User: The target is a bacterial nucleotidyltransferase domain-containing protein.

Target sequence: MDQREAIIIAQQYVDLVNQIYPVKQAFLFGSFAKGNSHLDSDIDIALVLDRSEDIMEKQIAMMKLRRNIDLRIEPHPFIVQDFQSSNPVAHEIMKYGIEIGKVAA

Starting nanobody, numbered sequentially rather than by an antibody scheme: QVQLVESGGGLVQPGGSLRLSCAASGFTFRDYTMNWYRQVPGQGLEWVTSITTDGSTYYADSVKGRFTVSRDNPKSTVSLQMNSLKPEDTGVYYCMAFNIFSRSAMHWGQGTQVTVSS

The predicted pose of the binder on its target:
């Protein structure tokens, strides 16, 4: 699977999650974003969400939702307040990741 | 096989201190940014602190001045010294390793419980 196929899969997944939980931003990152993909590589997707007390339940639901799209998907939820340049992980995802269609895209 | 194992959690009174440790194996530790996150009751999962490969440290505003992150590359460990603990610091603390350029960009530990209560 190449990067183009990974982007298509990530888009389908983000659209599905967004129907249930509003997604503020999403990024494909990891080996597929860098073009170094491997047959057993994860499709790492950062999902930026509003803060909520039920984020653990959302994580479990998001893991279940990948079954409708592709089992290689690894969803990584972030709250919007933590997804800022002051957080170096968020900074690198924003810099090197591939943004997956926002509401206007 | 990558492993991150947190330890050092427990019950402590407000104003107390704890030191968390995260032992890493199965990857080149010095090439990863190391991170602490916490799952806080009623607040969800939130970022606490990071220490990059060059040793630079970053803190959430809620813990600045009270928490200190450090790493020991020869021992493949990251530590979190937590001082002046408050009830709002209660949660499950997770260690996370990140390198956006690796095949496996993000690894999470299993968490260690910290409870700050009378």
């Amino acid at each position: 699977m190449d990067q183009r196929e990974a982007i298509i899969i990530a888009q389908q997944y983000v659209d599905l999650v967004n129907q249930i939980y509003p997604v503020k931003q999403a990024f494909l990152f990891g080996s597929f974003a860098k073009g170094n993909s491997h047959l057993d590589s994860d499709i790492d997707i950062a999902l930026v969400l509003d803060r909520s007390e039920d984020i653990m339940e959302k994580q479990i639901a998001m893991m279940k939702l990948r079954r409708n799209i592709d089992l290689r998907i690894e969803p990584h939820p972030f709250i919007v307040q933590d997804f800022q340049s002051s957080n170096p992980v968020a900074h690198e995802i924003m810099k090197y990741g591939i943004e997956i269609g926002k509401v206007a895209a | 096989q990558v492993q991150l194992v947190e330890s050092g959690g427990g019950l402590v009174q407000p104003g107390g201190s704890l030191r968390l440790s995260c032992a890493a194996s199965g990857f080149t530790f010095r090439d990863y940014t190391m991170n602490w996150y916490r799952q806080v009751p009623g607040q969800g999962l939130e970022w606490v602190t990071s220490i990059t490969t060059d040793g630079s440290t970053y803190y959430a505003d809620s813990v600045k001045g009270r928490f200190t992150v450090s790493r020991d590359n020869p021992k493949s460990t990251v530590s979190l010294q937590m001082n002046s603990l408050k009830p709002e610091d209660t949660g499950v603390y997770y260690c996370m390793a990140f390198n956006i350029f690796s095949r496996s960009a993000m690894h999470w530990g299993q968490g260690t419980q910290v409870t700050v209560s009378s």

Expert: All structures and binding effects here come from computational prediction, not laboratory measurement.

User: The first mutant has isoleucine in place of Thr33 in CDR1, plus threonine for Phe98 and leucine for Ile100 in CDR3. Thr33 grazes target Val89. Phe98 and Ile100 both contact target Phe29, Glu92 and Ile93, with Phe98 also reaching Val89 and Ile100 reaching Tyr96. Is the prediction better, worse or equivalent?

Expert: Far worse, so the start remains the reference. Thr98 keeps only target Val89, Leu100 keeps only Phe29 and Glu92, and Ile33 hardly engages. Thinner coverage of this largely hydrophobic patch probably hurts, though no single change can be blamed.

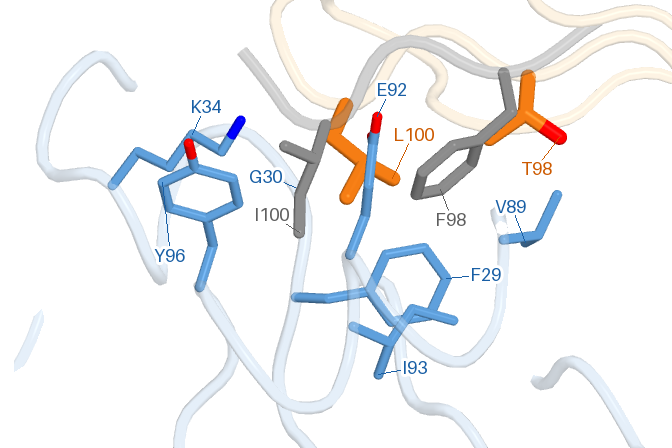
Leu100 and Thr98 near target Phe29, Val89 and Ile93, with old side chains gray, new ones orange and target residues blue. Here and below, any dashes link polar atoms that lie close in one sampled model; a bond that most other predictions lack is treated as absent in the text.

User: Ser50 in CDR2 rests against target Pro88. Is proline in its place tolerated without loss of predicted affinity?

Expert: No, predicted affinity falls sharply, and no reliable binding arrangement emerges. Proline lacks a backbone amide hydrogen and may distort the strand here.

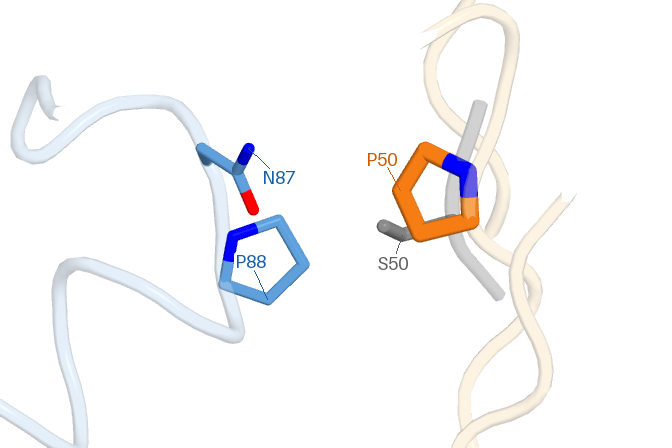
Proline in place of Ser50, with target Asn87 and Pro88.

User: Met106 in CDR3 contacts target Phe29, His76 and Phe78. Does tyrosine in its place enhance modelled binding?

Expert: No, modelled binding is diminished. Tyr106 touches and hydrogen-bonds to target His76 but loses both phenylalanines, while binder Phe101 gains a backbone hydrogen bond to target Lys34. A rigid ring with a polar tip may fit this mostly nonpolar spot poorly.

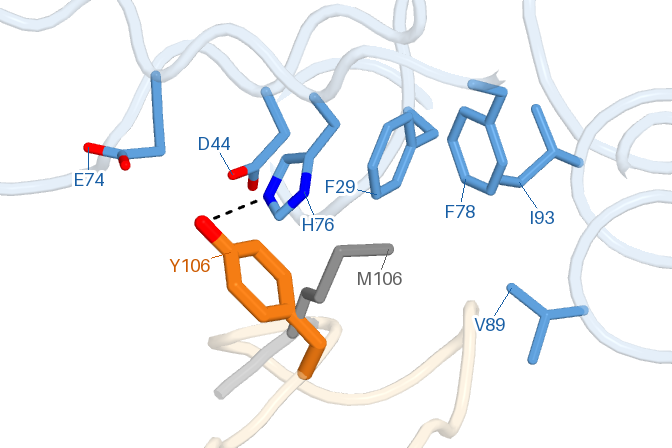
Tyrosine in place of Met106, with target Phe29, His76 and Phe78.

User: Is asparagine in place of Phe98, which lies against target Phe29, Val89, Glu92 and Ile93, predicted to strengthen or weaken binding?

Expert: It is predicted to weaken it greatly, leaving the complex uncertain. A small polar amide probably cannot replace a broad ring on this greasy surface.

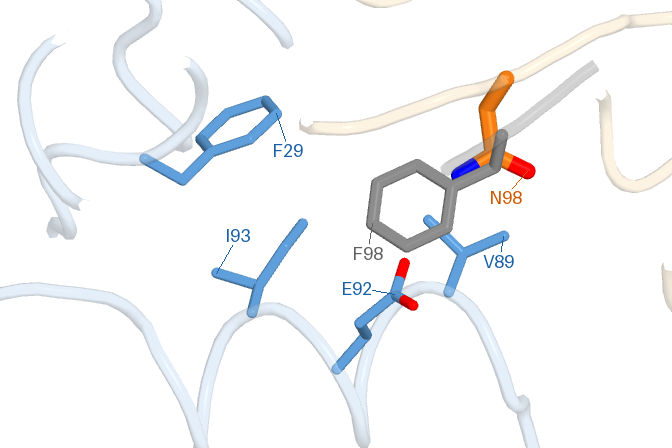
Asparagine in place of Phe98, with target Phe29, Val89 and Ile93.

User: Is the mutant with tyrosine in place of Ser50, beside target Pro88, expected to bind less well than the reference?

Expert: Yes, weaker binding is predicted. Tyr50 keeps target Pro88 and adds a hydrogen bond to Glu92, but framework Trp47 loses its packing and backbone hydrogen bond with target Asp82. The extra bulk may push the binder out of position.

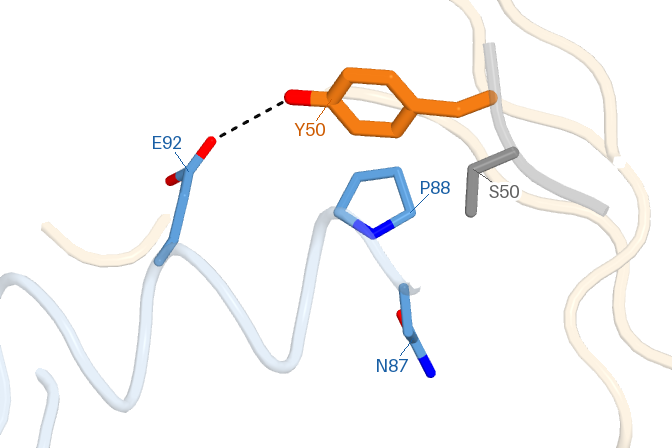
Tyrosine in place of Ser50, with target Pro88 and Glu92.

User: Evaluate isoleucine in place of Met106, the neighbor of target Phe29, His76 and Phe78: better, worse or equivalent?

Expert: A better binder by prediction, and the new reference. Ile106 keeps target Phe29 and His76 but gives up Phe78, so contacts alone don't explain the gain. Perhaps a compact, less flexible hydrophobic side chain settles here more easily.

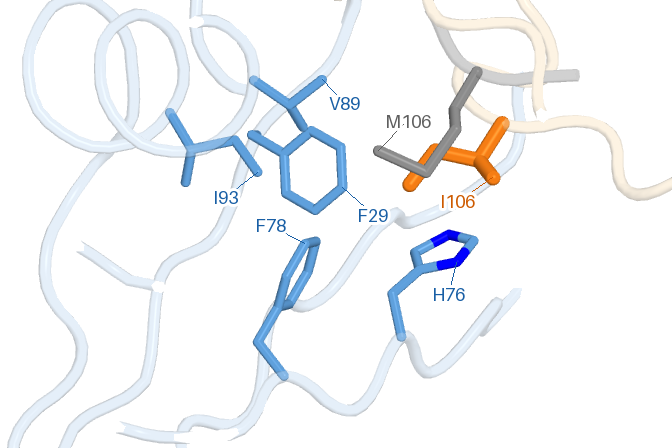
Isoleucine in place of Met106, with target Phe29, His76 and Phe78.

User: Asn35 in CDR1 only brushes target Val89. Is proline in its place tolerated?

Expert: No, predicted affinity is lost. Pro35 still just brushes target Val89. Binder Trp47 gains target Pro88, but binder Met96 loses Val89, suggesting that proline disturbs the strand and shifts its neighbors.

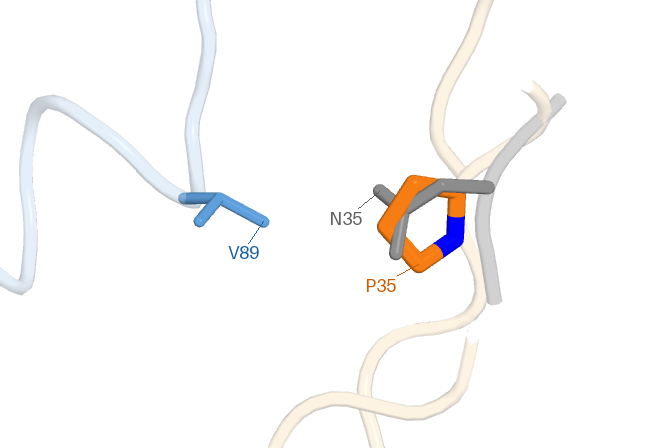
Proline in place of Asn35, with target Val89.

User: Arg103 in CDR3 lies along target His38, Asp40 and Ser41, hydrogen-bonding to His38 and, backbone to backbone, to Asp42. Does histidine in its place enhance computed binding?

Expert: No, predicted binding is essentially unaltered, and the reference keeps arginine. His103 retains only target Ser41 and the Asp42 backbone bond, while binder Gln43 gains a hydrogen bond to target Arg51. The arginine's extra contacts apparently add little, or their loss is offset.

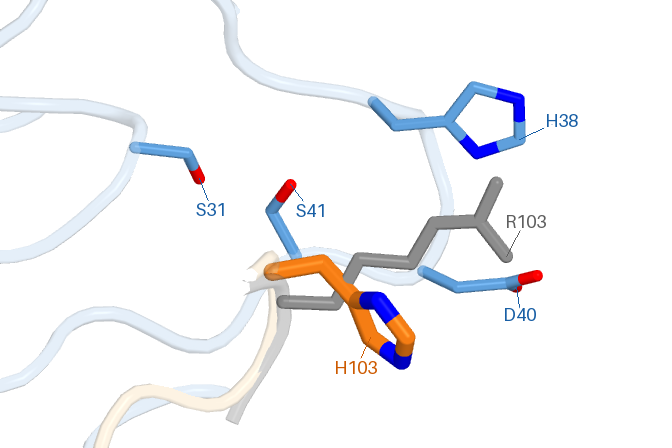
Histidine in place of Arg103, with target His38, Asp40 and Ser41.

User: Phe101 in CDR3 leans on target Lys34 and Tyr96. Is serine in its place predicted to strengthen or weaken binding?

Expert: Neither; predicted binding stays about the same, and serine is not adopted. Ser101 merely skims target Ser31, Lys34 and Asn36, while binder Ile100 picks up Lys34. The ring seems dispensable.

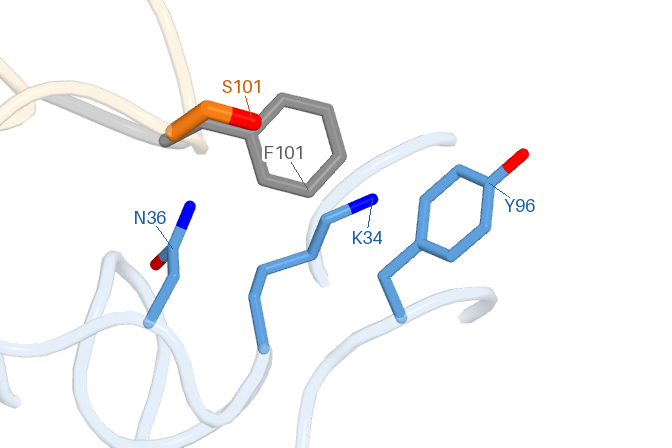
Serine in place of Phe101, with target Lys34, Asn36 and Tyr96.

User: Ser102 in CDR3 has only glancing contact with target Ser31. Is weaker binding predicted with threonine in its place?

Expert: No, comparable binding is expected, and the reference stands. Thr102 makes the same faint contact, so its added methyl probably finds nothing to fill.

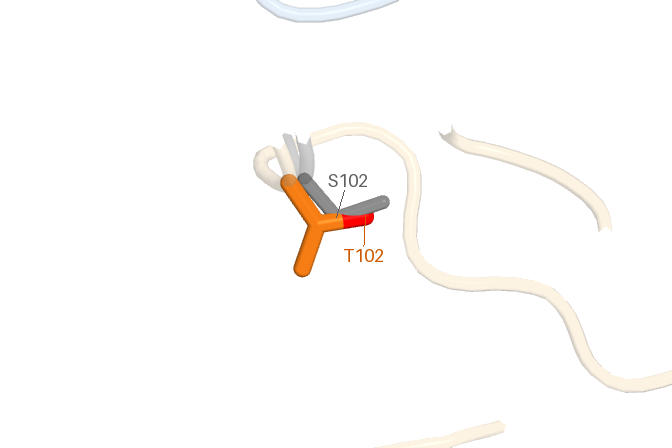
Threonine in place of Ser102, with no target residue close enough to draw.

User: Take lysine in place of Phe98, tyrosine for Phe101 and aspartate for Ser102. Phe98 covers target Phe29, Val89, Glu92 and Ile93, Phe101 meets Lys34 and Tyr96, and Ser102 grazes Ser31. Better, worse or equivalent?

Expert: A far worse binder by prediction, with no dependable docking. Putting lysine's charge on the hydrophobic patch is the likeliest cause, given the result with Asn98, though this mutant cannot separate the changes.

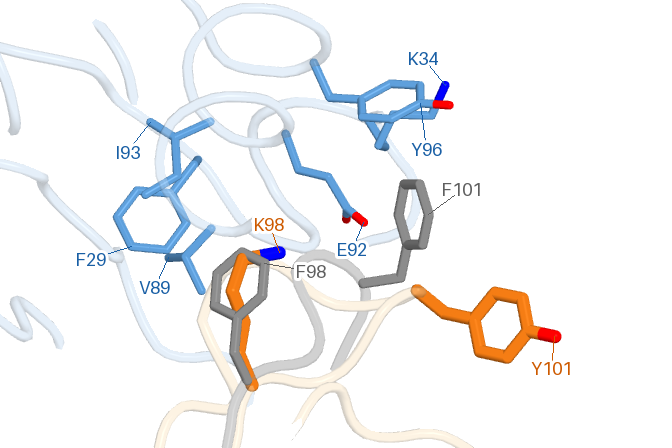
Lys98 and Tyr101 laid onto the reference pose, with target Phe29, Lys34, Val89 and Tyr96.

User: The next mutant has isoleucine in place of Thr33, phenylalanine for Ile100 and proline for Ala105 in CDR3. Thr33 grazes target Val89. Ile100 contacts target Phe29, Glu92, Ile93 and Tyr96 and pairs backbones with Gly30. Ala105 touches target Phe29, and its backbone hydrogen-bonds to Asp44. Are these changes tolerated?

Expert: Yes, predicted affinity even improves, making this the reference. Ile33 meets target Pro88 and Glu92, Phe100 adds Ala33 and Gly97 to the existing contacts, and Pro105 sits against Phe29, Gly30 and Asp44. Hydrogen bonds disappear from binder position 105 to target Asp44, from binder Arg103 and Ser104 to target Asp42, and from binder Gln43 to target Arg51. Fuller packing and a stiffer loop may outweigh those losses, but the credit belongs to the set.

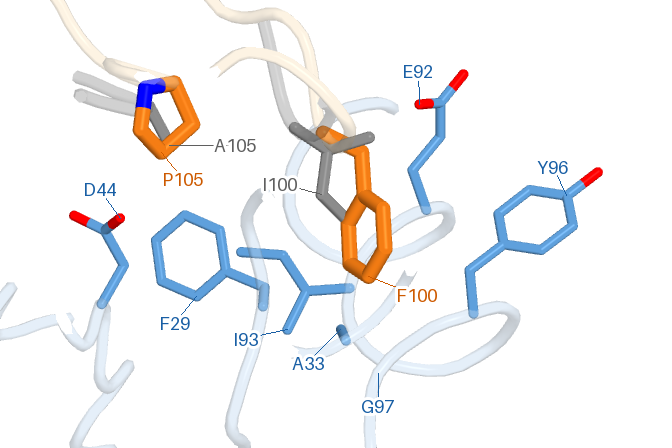
Phe100 and Pro105, with target Phe29, Ala33, Asp44 and Tyr96.

User: Now asparagine in place of Phe98, tyrosine for Arg103 and lysine for Pro105. Phe98 still covers the patch around target Phe29 and Val89, Arg103 now forms a salt bridge with target Asp40, and Pro105 touches Phe29, Gly30 and Asp44. Is modelled binding enhanced?

Expert: No, predicted binding is greatly diminished, and the binder cannot be placed reliably. Asn98 alone had that effect earlier, so this says little about the other two changes.

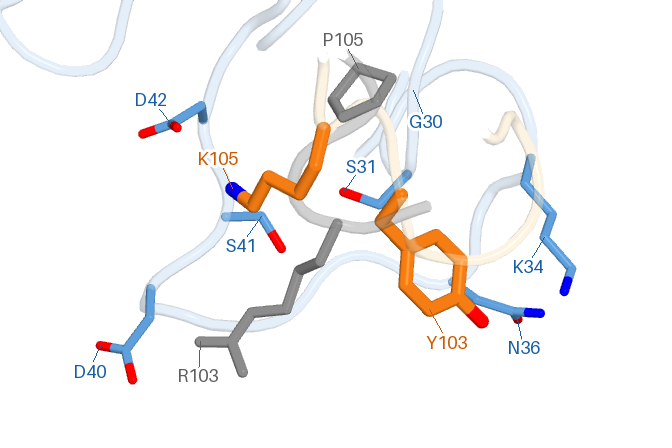
Tyr103 and Lys105 laid onto the reference pose, with target Gly30, Asp40 and Asp42.

User: Consider aspartate in place of Tyr58 in CDR2, arginine for Phe100 and threonine for Ser102. Tyr58 rests on target Pro88, Phe100 fills the space around target Phe29, Ile93 and Tyr96, and Ser102 skims Gly30 and Ser31. Is predicted binding stronger or weaker?

Expert: Predicted to be much weaker, with no trustworthy complex. Thr102 was neutral earlier, so swapping two packing rings for charges is the probable cause, although their shares are unknown.

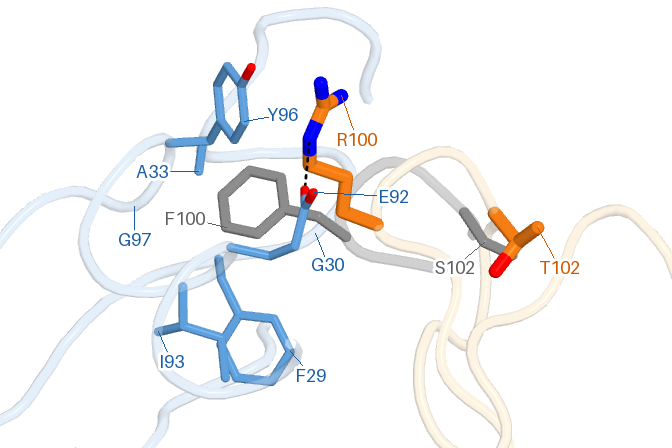
Arg100 and Thr102, with target Phe29, Gly30, Ile93 and Tyr96.

User: What about isoleucine in place of Asn35, methionine for Ser50 and isoleucine for Phe98? Asn35 brushes target Val89, Ser50 touches Pro88, and Phe98 spans Phe29, Val89, Glu92 and Ile93. Is this mutant expected to bind less well than the reference?

Expert: Yes, far weaker binding is predicted, without a convincing bound position. Isoleucine may lack the ring's reach, and methionine may crowd position 50, but neither is tested alone.

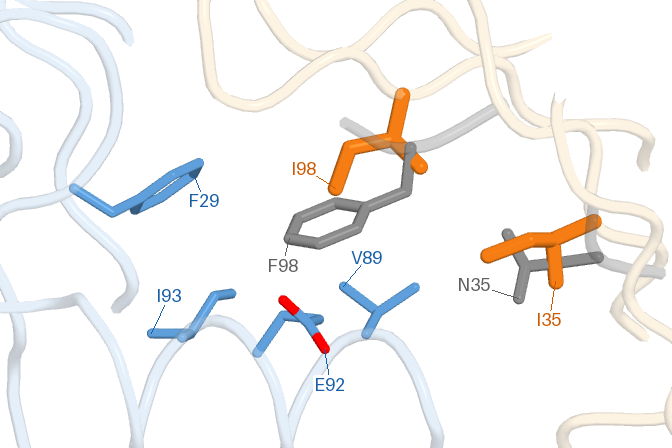
Ile98 and Ile35, with target Phe29, Val89 and Ile93.

User: Evaluate glycine in place of Phe101, which contacts target Lys34 and Tyr96: better, worse or equivalent?

Expert: A better binder by prediction, and it becomes the reference. Gly101 only skims target Gly30, Ser31, Lys34 and Asn36, but binder Ser102 gains a backbone-to-backbone hydrogen bond with target Ser31. Since serine at 101 was neutral earlier, the benefit may come from glycine's backbone freedom rather than from simply removing the ring.

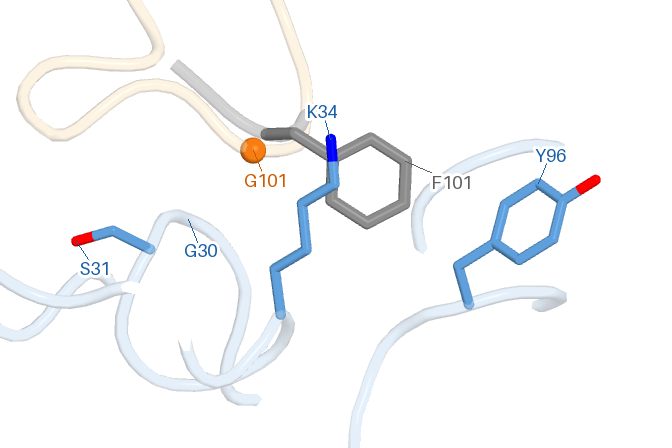
Glycine in place of Phe101, with target Gly30, Ser31, Lys34 and Tyr96.

User: Which design is best overall, and what does this target want?

Expert: That last mutant, carrying Ile33, Phe100, Gly101, Pro105 and Ile106. It is predicted to bind far better than the start, with a confidently modelled interface.

Final sequence: QVQLVESGGGLVQPGGSLRLSCAASGFTFRDYIMNWYRQVPGQGLEWVTSITTDGSTYYADSVKGRFTVSRDNPKSTVSLQMNSLKPEDTGVYYCMAFNFGSRSPIHWGQGTQVTVSS

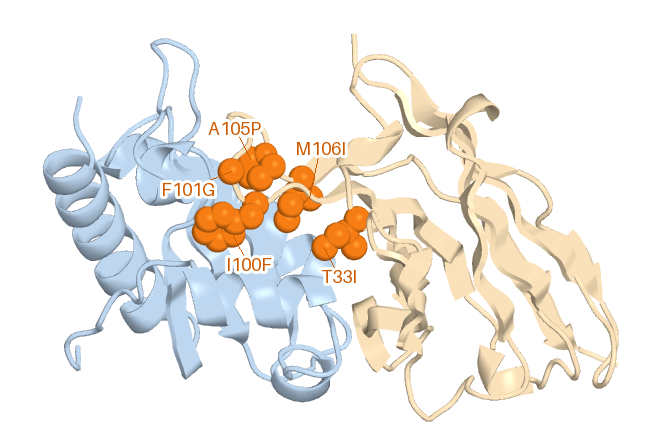
The final complex, with the target pale blue, the binder pale orange and side chains that differ from the start as orange spheres.

The predictions favor hydrophobic coverage of target Phe29, Val89, Ile93 and Tyr96 by CDR3. Phe98 appears central, since every mutant replacing it fares far worse. Compact Ile106 suits target Phe29 and His76, while Phe100, Pro105 and Ile33 are supported as a group. Glycine is favored at binder position 101, and the side chains at 102 and 103 seem to allow some variation.

Around target Pro88, the predictions favor keeping the binder's small Ser50, alongside Thr52 and Tyr58. Binder Trp47 against target Asp82 and Asn87, and the salt bridge from binder Glu46 to target Arg51, persist but are never varied. Avoid proline at binder positions 35 and 50, tyrosine at 50 and 106, and polar or charged replacements for the rings on the hydrophobic patch, and don't expect an added hydrogen bond to repay lost packing.